# Fitting an antibody to a rhodanese-like domain

A valine at the start of a helix sits amid the binding site, with charged side chains around it. It belongs to the target, a rhodanese-like domain-containing protein from a Chloroflexota bacterium. A structure prediction model generated every structure and binding outcome here, and none was measured.

Target: MIQEVDLQRAKELIGEGIPIVDVREQRDYDSAHVPGAVHIPLNDILMDTSILPEGDILFVCNVGVTSRVASEMALAAGRANVYNMSDGTKGWVAEGNPVDSA

Starting antibody Fv: VH: QVQLVESGGGVVQPGGSLRLSCAASGFTFSSYFMHWVRQVPGKGLEWVAIIWDDGISKYYADSVQGRFTISRDNSKKTLFLRMNSLRAEDTAVYYCAKSDPIDLGFDYWGQGTLVTVSS VL: DIQMTQSPSTLSASVGDRVTITCRASQGVSIFLAWYQQKPGKAPKLLIYKASNLQSGVPSRFSGSGSGTEFTLTITSLQPEDFATYYCQQAEDGFTFGQGTKVEIK

Binder residues are marked heavy or light and numbered sequentially along each chain. Each design mutates the best design so far and is compared with it.

## Heavy I to F at position 102

Q: Heavy I102, in CDR-H3, rests against target E72. Does phenylalanine here reduce the predicted hold?

A: Yes, the modelled hold weakens, and isoleucine stays. The ring keeps E72 and also reaches target M73, so the contacts do not explain the decline.

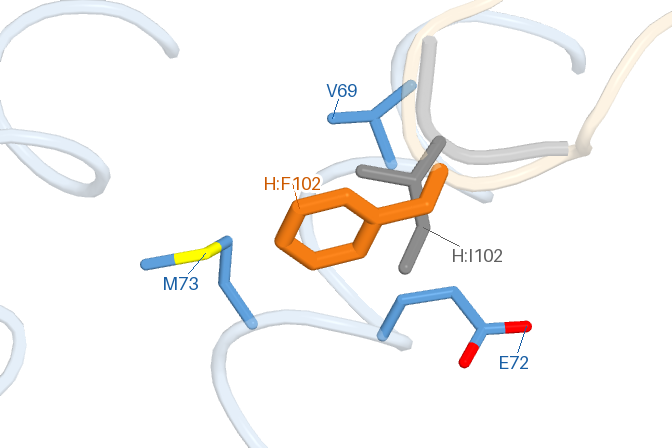
Heavy I to F at position 102 near target V69, E72 and M73, with the old side chain gray, the new one orange and target residues blue. Throughout, dashed lines are the polar contacts of just the one model drawn; the text counts only contacts that most of the models share.

## Heavy L to Y at position 104; light S to G at 30 and D to L at 93

Q: Heavy L104 lies against target V65 and V69. Light S30 grazes target E25 and N43, while light D93 touches target N62 and forms a salt bridge with K90. Would you expect these mutations to help?

A: No, they should hinder engagement badly, and all are dropped. The model cannot place the binder reliably. Added bulk or the missing charge could be responsible.

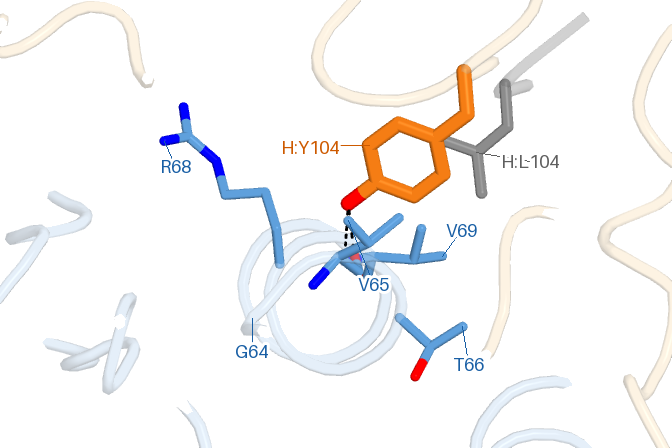
Heavy L to Y at position 104, with target G64, V65, T66, R68 and V69.

## Heavy D to G at position 54, I to L at 102 and L to I at 104

Q: Heavy D54, in CDR-H2, brushes target E4, while heavy I102 meets target E72 and heavy L104 covers the two valines. Does this variant show enhanced predicted affinity?

A: No, it is comparable and is not kept. Heavy I104 still covers both valines, but heavy L102 only skims target V69 and E72. Heavy G54 has no lasting contact, and heavy W52 loses its hydrogen bond to target E4. Similar-sized aliphatic swaps seem tolerated.

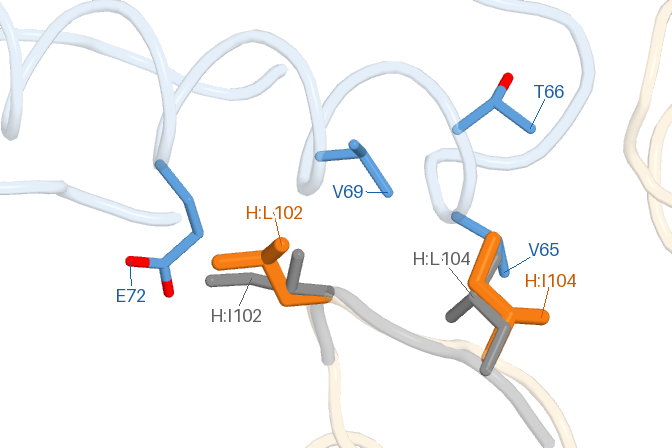
Heavy L to I at position 104 and I to L at 102, with target V65, T66, V69 and E72.

## Light D to A at position 93

Q: Light D93, in CDR-L3, touches target N62 and pairs with K90. Were the binder to carry alanine here, how would it fare?

A: Likely worse, so aspartate stays. Alanine only grazes target N62 and V63. New hydrogen bonds, from heavy Y59 to target K90 and the light S30 backbone to target E25, apparently cannot replace the salt bridge.

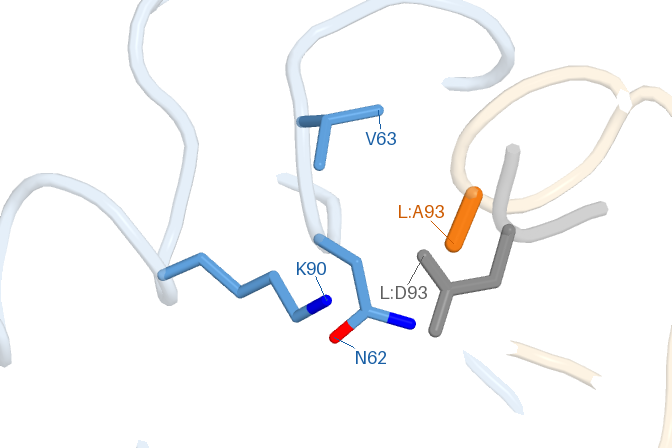
Light D to A at position 93, with target N62, V63 and K90.

## Heavy L to F at position 104

Q: Heavy L104 sits on the helical valines, target V65 and V69. Is the binder improved by phenylalanine here?

A: It appears not. Predicted binding worsens sharply, with no dependable pose, and leucine stays. Both rings tried here fare badly while isoleucine is tolerated, suggesting limited room.

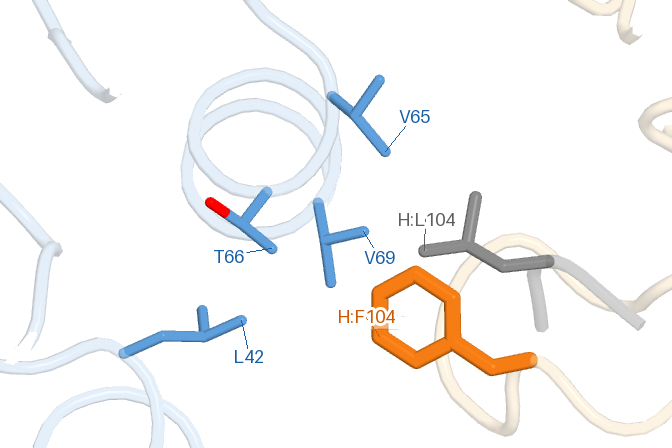
Heavy L to F at position 104, with target L42, V65, T66 and V69.

## Light G to Q at position 28

Q: Light G28, in CDR-L1, is just within reach of target E25. Does glutamine reduce the predicted hold?

A: No, the modelled hold becomes firmer, making this the best design so far. Glutamine lies against E25, probably adding contact without adding a repelling charge.

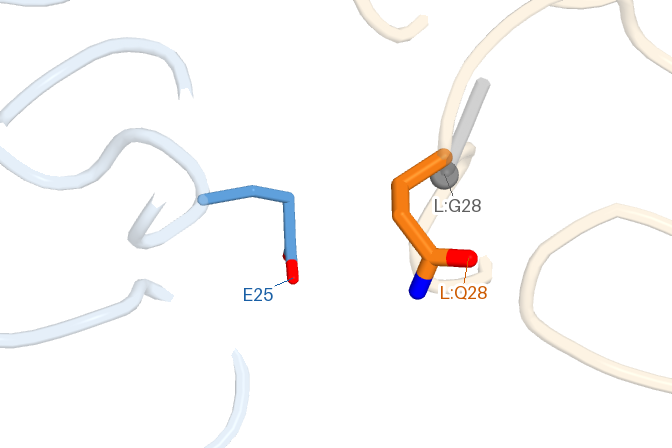
Light G to Q at position 28, with target E25.

## Heavy I to M at position 50 and Y to W at 59; light Q to Y at 28

Q: In CDR-H2, heavy I50 brushes target V65 and heavy Y59 leans on target V63. Light Q28 meets target E25. Would you expect these larger residues to help?

A: No, they should hinder engagement greatly and are discarded. Heavy M50 and light Y28 keep the old contacts, while heavy W59 adds target D87 and a hydrogen bond to the V63 backbone. Heavy W52 gains target R68, but hydrogen bonds from heavy W52 to target E4 and heavy S57 to target S86 vanish. The loop may sit less well overall.

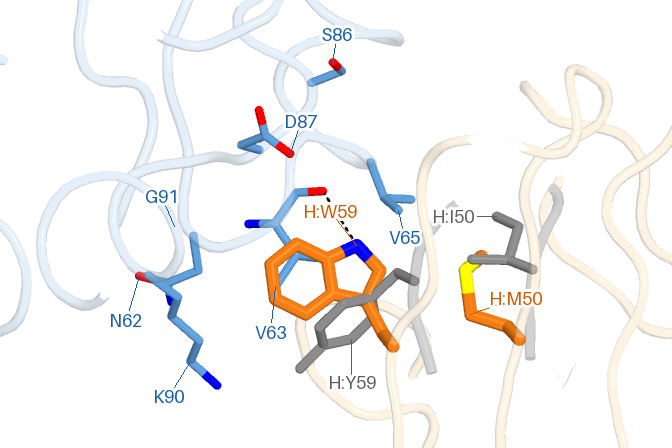
Heavy Y to W at position 59 and I to M at 50, with target residues including V63, V65 and D87.

## Light E to Y at position 92

Q: Light E92, in CDR-L3, sits close to target E25, another negative charge. Does the tyrosine variant show enhanced predicted affinity?

A: Yes, enhanced, and it becomes the best design so far. Tyrosine settles against target R24, E25 and D28, hydrogen-bonding to D28 and the E25 backbone. Light F32 loses target V69, but trading repulsion for a snug polar ring probably outweighs that.

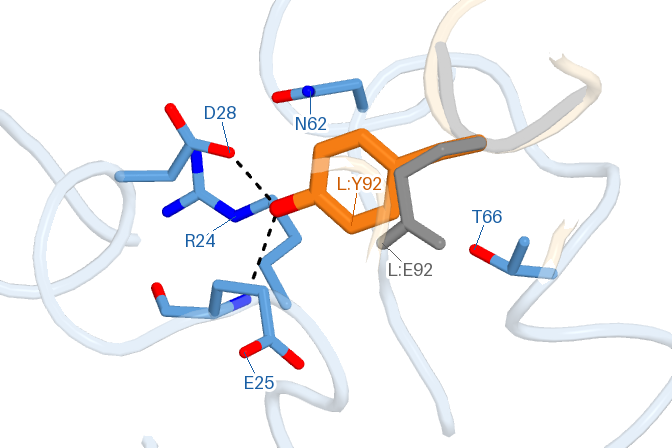
Light E to Y at position 92, with target R24, E25, D28, N62 and T66.

## Heavy Y to W at position 59

Q: Heavy Y59 rests on target V63. With tryptophan as the only mutation, how would the binder fare?

A: Likely worse, so tyrosine remains. Tryptophan touches target V63 and D87 and hydrogen-bonds to the backbone at V63 and S86, yet heavy W52 loses V63. The larger ring may disturb its neighbour.

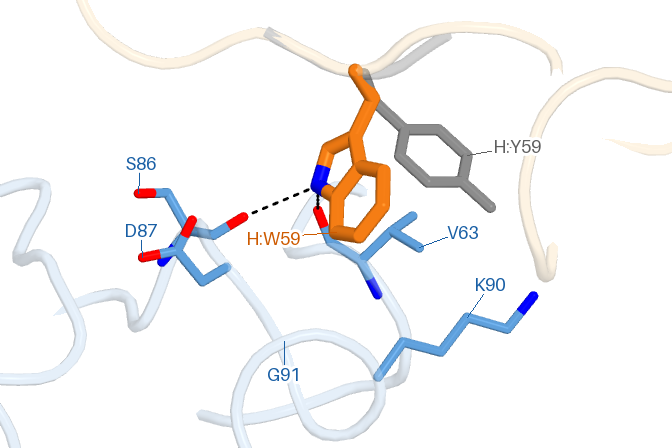
Heavy Y to W at position 59, with target V63, S86, D87, K90 and G91.

## Light D to Q at position 93

Q: Light D93 now hydrogen-bonds to target N62 as well as pairing with K90. Is the binder improved by glutamine?

A: It appears not; predicted binding falls steeply, and aspartate stays. Glutamine keeps the N62 bond but forfeits the salt bridge. Heavy Y59 bonds to K90, and light Y92 loses its packing against target D28. As with alanine, the missing charge is the likely cost.

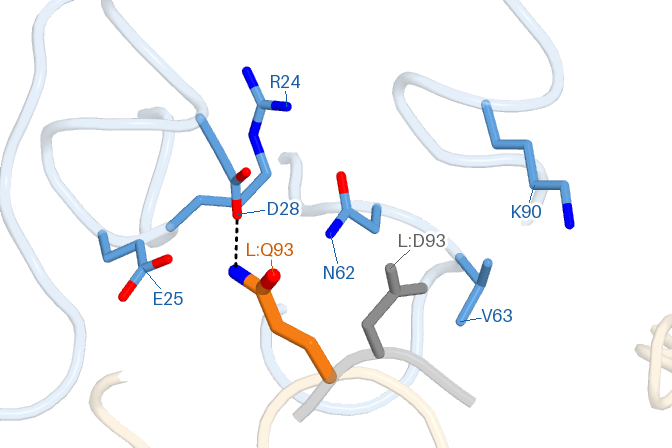
Light D to Q at position 93, with target residues including D28, N62 and K90.

## Heavy D to N at position 54, S to F at 99 and D to R at 103

Q: Heavy D54 skims target E4, while heavy S99 and D103, in CDR-H3, have no lasting target contact. Do these mutations reduce the predicted hold?

A: Yes, the modelled hold is greatly reduced, and the set is dropped. Heavy N54 still skims E4, heavy F99 reaches target V65, and heavy R103 finds no steady partner. Heavy P101 loses target R68, perhaps because CDR-H3 shifts.

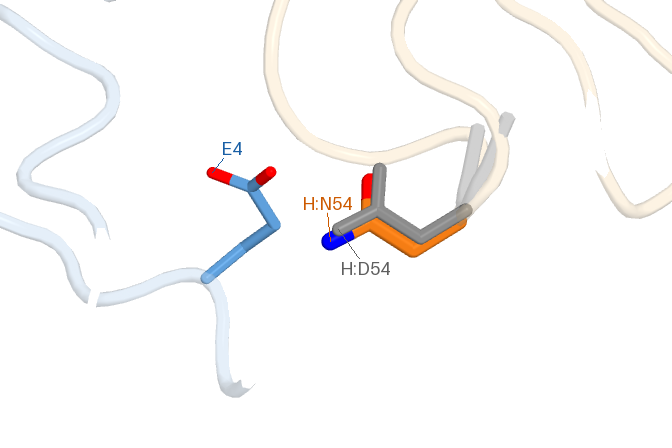
Heavy D to N at position 54, with target E4.

## Heavy Y to N at position 59; light S to G at 30 and Y to F at 92

Q: Heavy Y59 covers target V63, light S30 meets target E25, and light Y92 bonds to target E25 and D28. Would you expect these smaller residues to help?

A: No, they should hinder engagement severely, and none is kept. Heavy N59 hardly reaches V63, light G30 loses contact, and light F92 lies on target T66 without tyrosine's hydrogen bonds. Any of these losses could contribute.

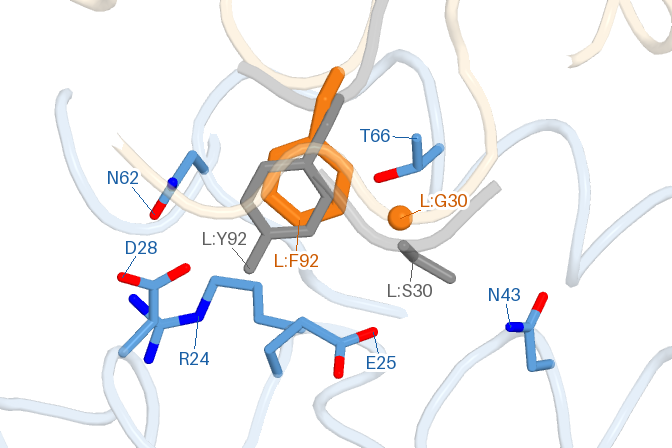
Light Y to F at position 92 and S to G at 30, with target residues including E25, D28 and T66.

## Heavy I to L at position 102

Q: Heavy I102 touches target E72. Does leucine alone enhance predicted affinity?

A: No, it is comparable, and isoleucine stays. Leucine meets target M73 instead, while heavy W52 loses target V63. Either aliphatic shape seems to suit this helix surface.

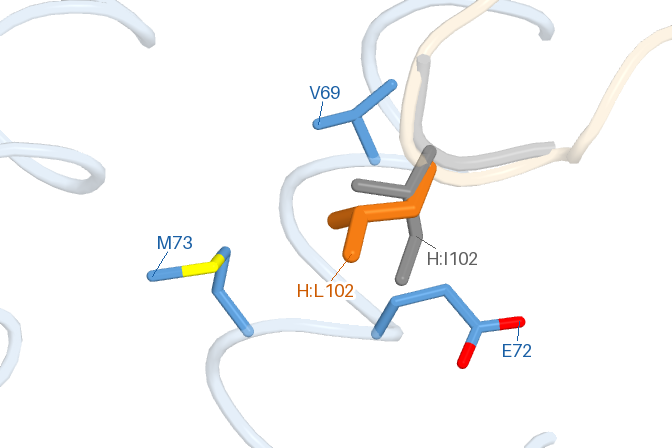
Heavy I to L at position 102, with target V69, E72 and M73.

## Heavy W to T at position 52; light Q to R at 28 and F to I at 95

Q: Heavy W52 spans target E4, V63, G64 and V65. Light Q28 meets target E25, and light F95 rests on V65. How would the binder fare with these mutations?

A: Likely far worse, so all are discarded. Light R28 forms a salt bridge with E25, but heavy T52 and light I95 lose steady contact. Heavy S57 switches from target S86 to E4, heavy Y59 gains G64 and V65, and heavy P101 leaves target R68. Removing two rings plausibly hollows out the interface, though their separate effects are unknown.

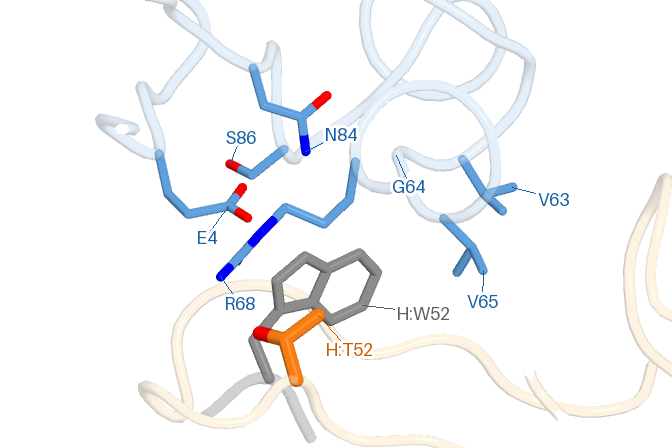
Heavy W to T at position 52, with target residues including E4, V63, G64 and V65.

## Heavy D to N at position 54 and D to Q at 100; light Q to G at 28

Q: Heavy D54 grazes target E4, heavy D100 has no steady contact, and light Q28 lies against target E25. Is the binder improved by these mutations?

A: It appears so in the model, and this becomes the best design so far. Heavy N54 still grazes E4, and heavy Q100 has no steady partner. Light Q27 and the light G28 backbone hydrogen-bond to target R27, and light I31 meets target N43. Light F32 loses target T66, and light D93 its bond to target N62. Shedding two negative charges near an acidic target may help, as may the new light-chain contacts, but no mutation can take sole credit.

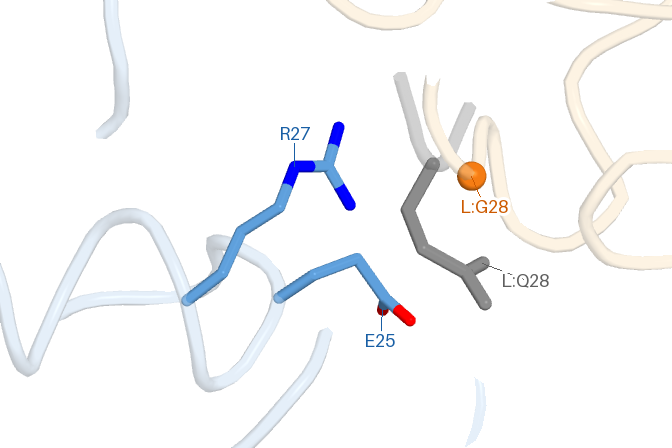
Light Q to G at position 28, with target E25 and R27.

## Heavy I to L at position 102

Q: Heavy I102 still rests on target E72. In this new setting, does leucine reduce the predicted hold?

A: No, the modelled hold is about the same, and isoleucine remains. Leucine touches both target E72 and M73, again suggesting that either shape fits.

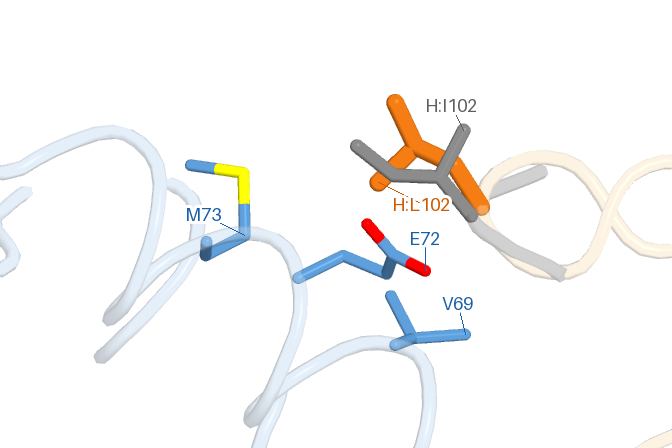
Heavy I to L at position 102, with target V69, E72 and M73.

## What this target wants

The overall best design carries heavy D to N at position 54, heavy D to Q at 100 and light E to Y at 92, with light 28 back at glycine. It is predicted to bind far better than the start, with a confidently modelled interface.

Final design: VH: QVQLVESGGGVVQPGGSLRLSCAASGFTFSSYFMHWVRQVPGKGLEWVAIIWDNGISKYYADSVQGRFTISRDNSKKTLFLRMNSLRAEDTAVYYCAKSQPIDLGFDYWGQGTLVTVSS VL: DIQMTQSPSTLSASVGDRVTITCRASQGVSIFLAWYQQKPGKAPKLLIYKASNLQSGVPSRFSGSGSGTEFTLTITSLQPEDFATYYCQQAYDGFTFGQGTKVEIK

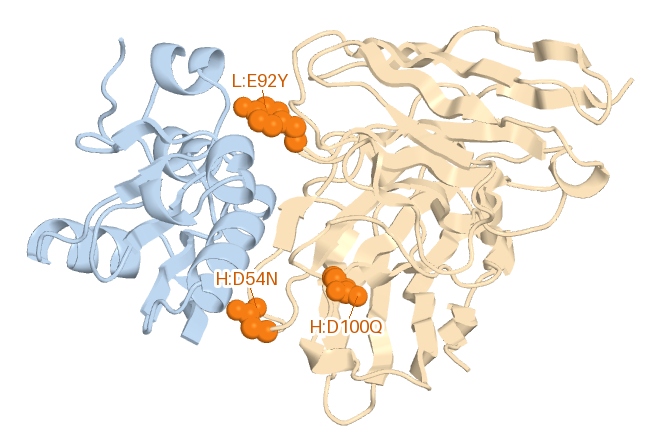
The final complex, with the target pale blue, the binder pale orange and side chains that differ from the start as orange spheres.

The predictions favor a compact aliphatic residue at heavy 104 over target V65 and V69, with heavy W52 and light F95 also covering V65. They favor tyrosine at heavy 59 against target V63, and isoleucine or leucine at heavy 102.

Around that core, they favor aspartate at light 93 for target K90 and tyrosine at light 92 for target R24, E25 and D28. Target R68 keeps its salt bridge with heavy D53 and its packing against heavy F33 and P101, none of which was mutated. Neutral amides at heavy 54 and 100 with glycine at light 28 are favored as a set.

The predictions discourage rings at heavy 102 and 104, tryptophan at heavy 59, an acid at light 92 and an uncharged residue at light 93. Extra contacts alone are no guarantee of better predicted binding.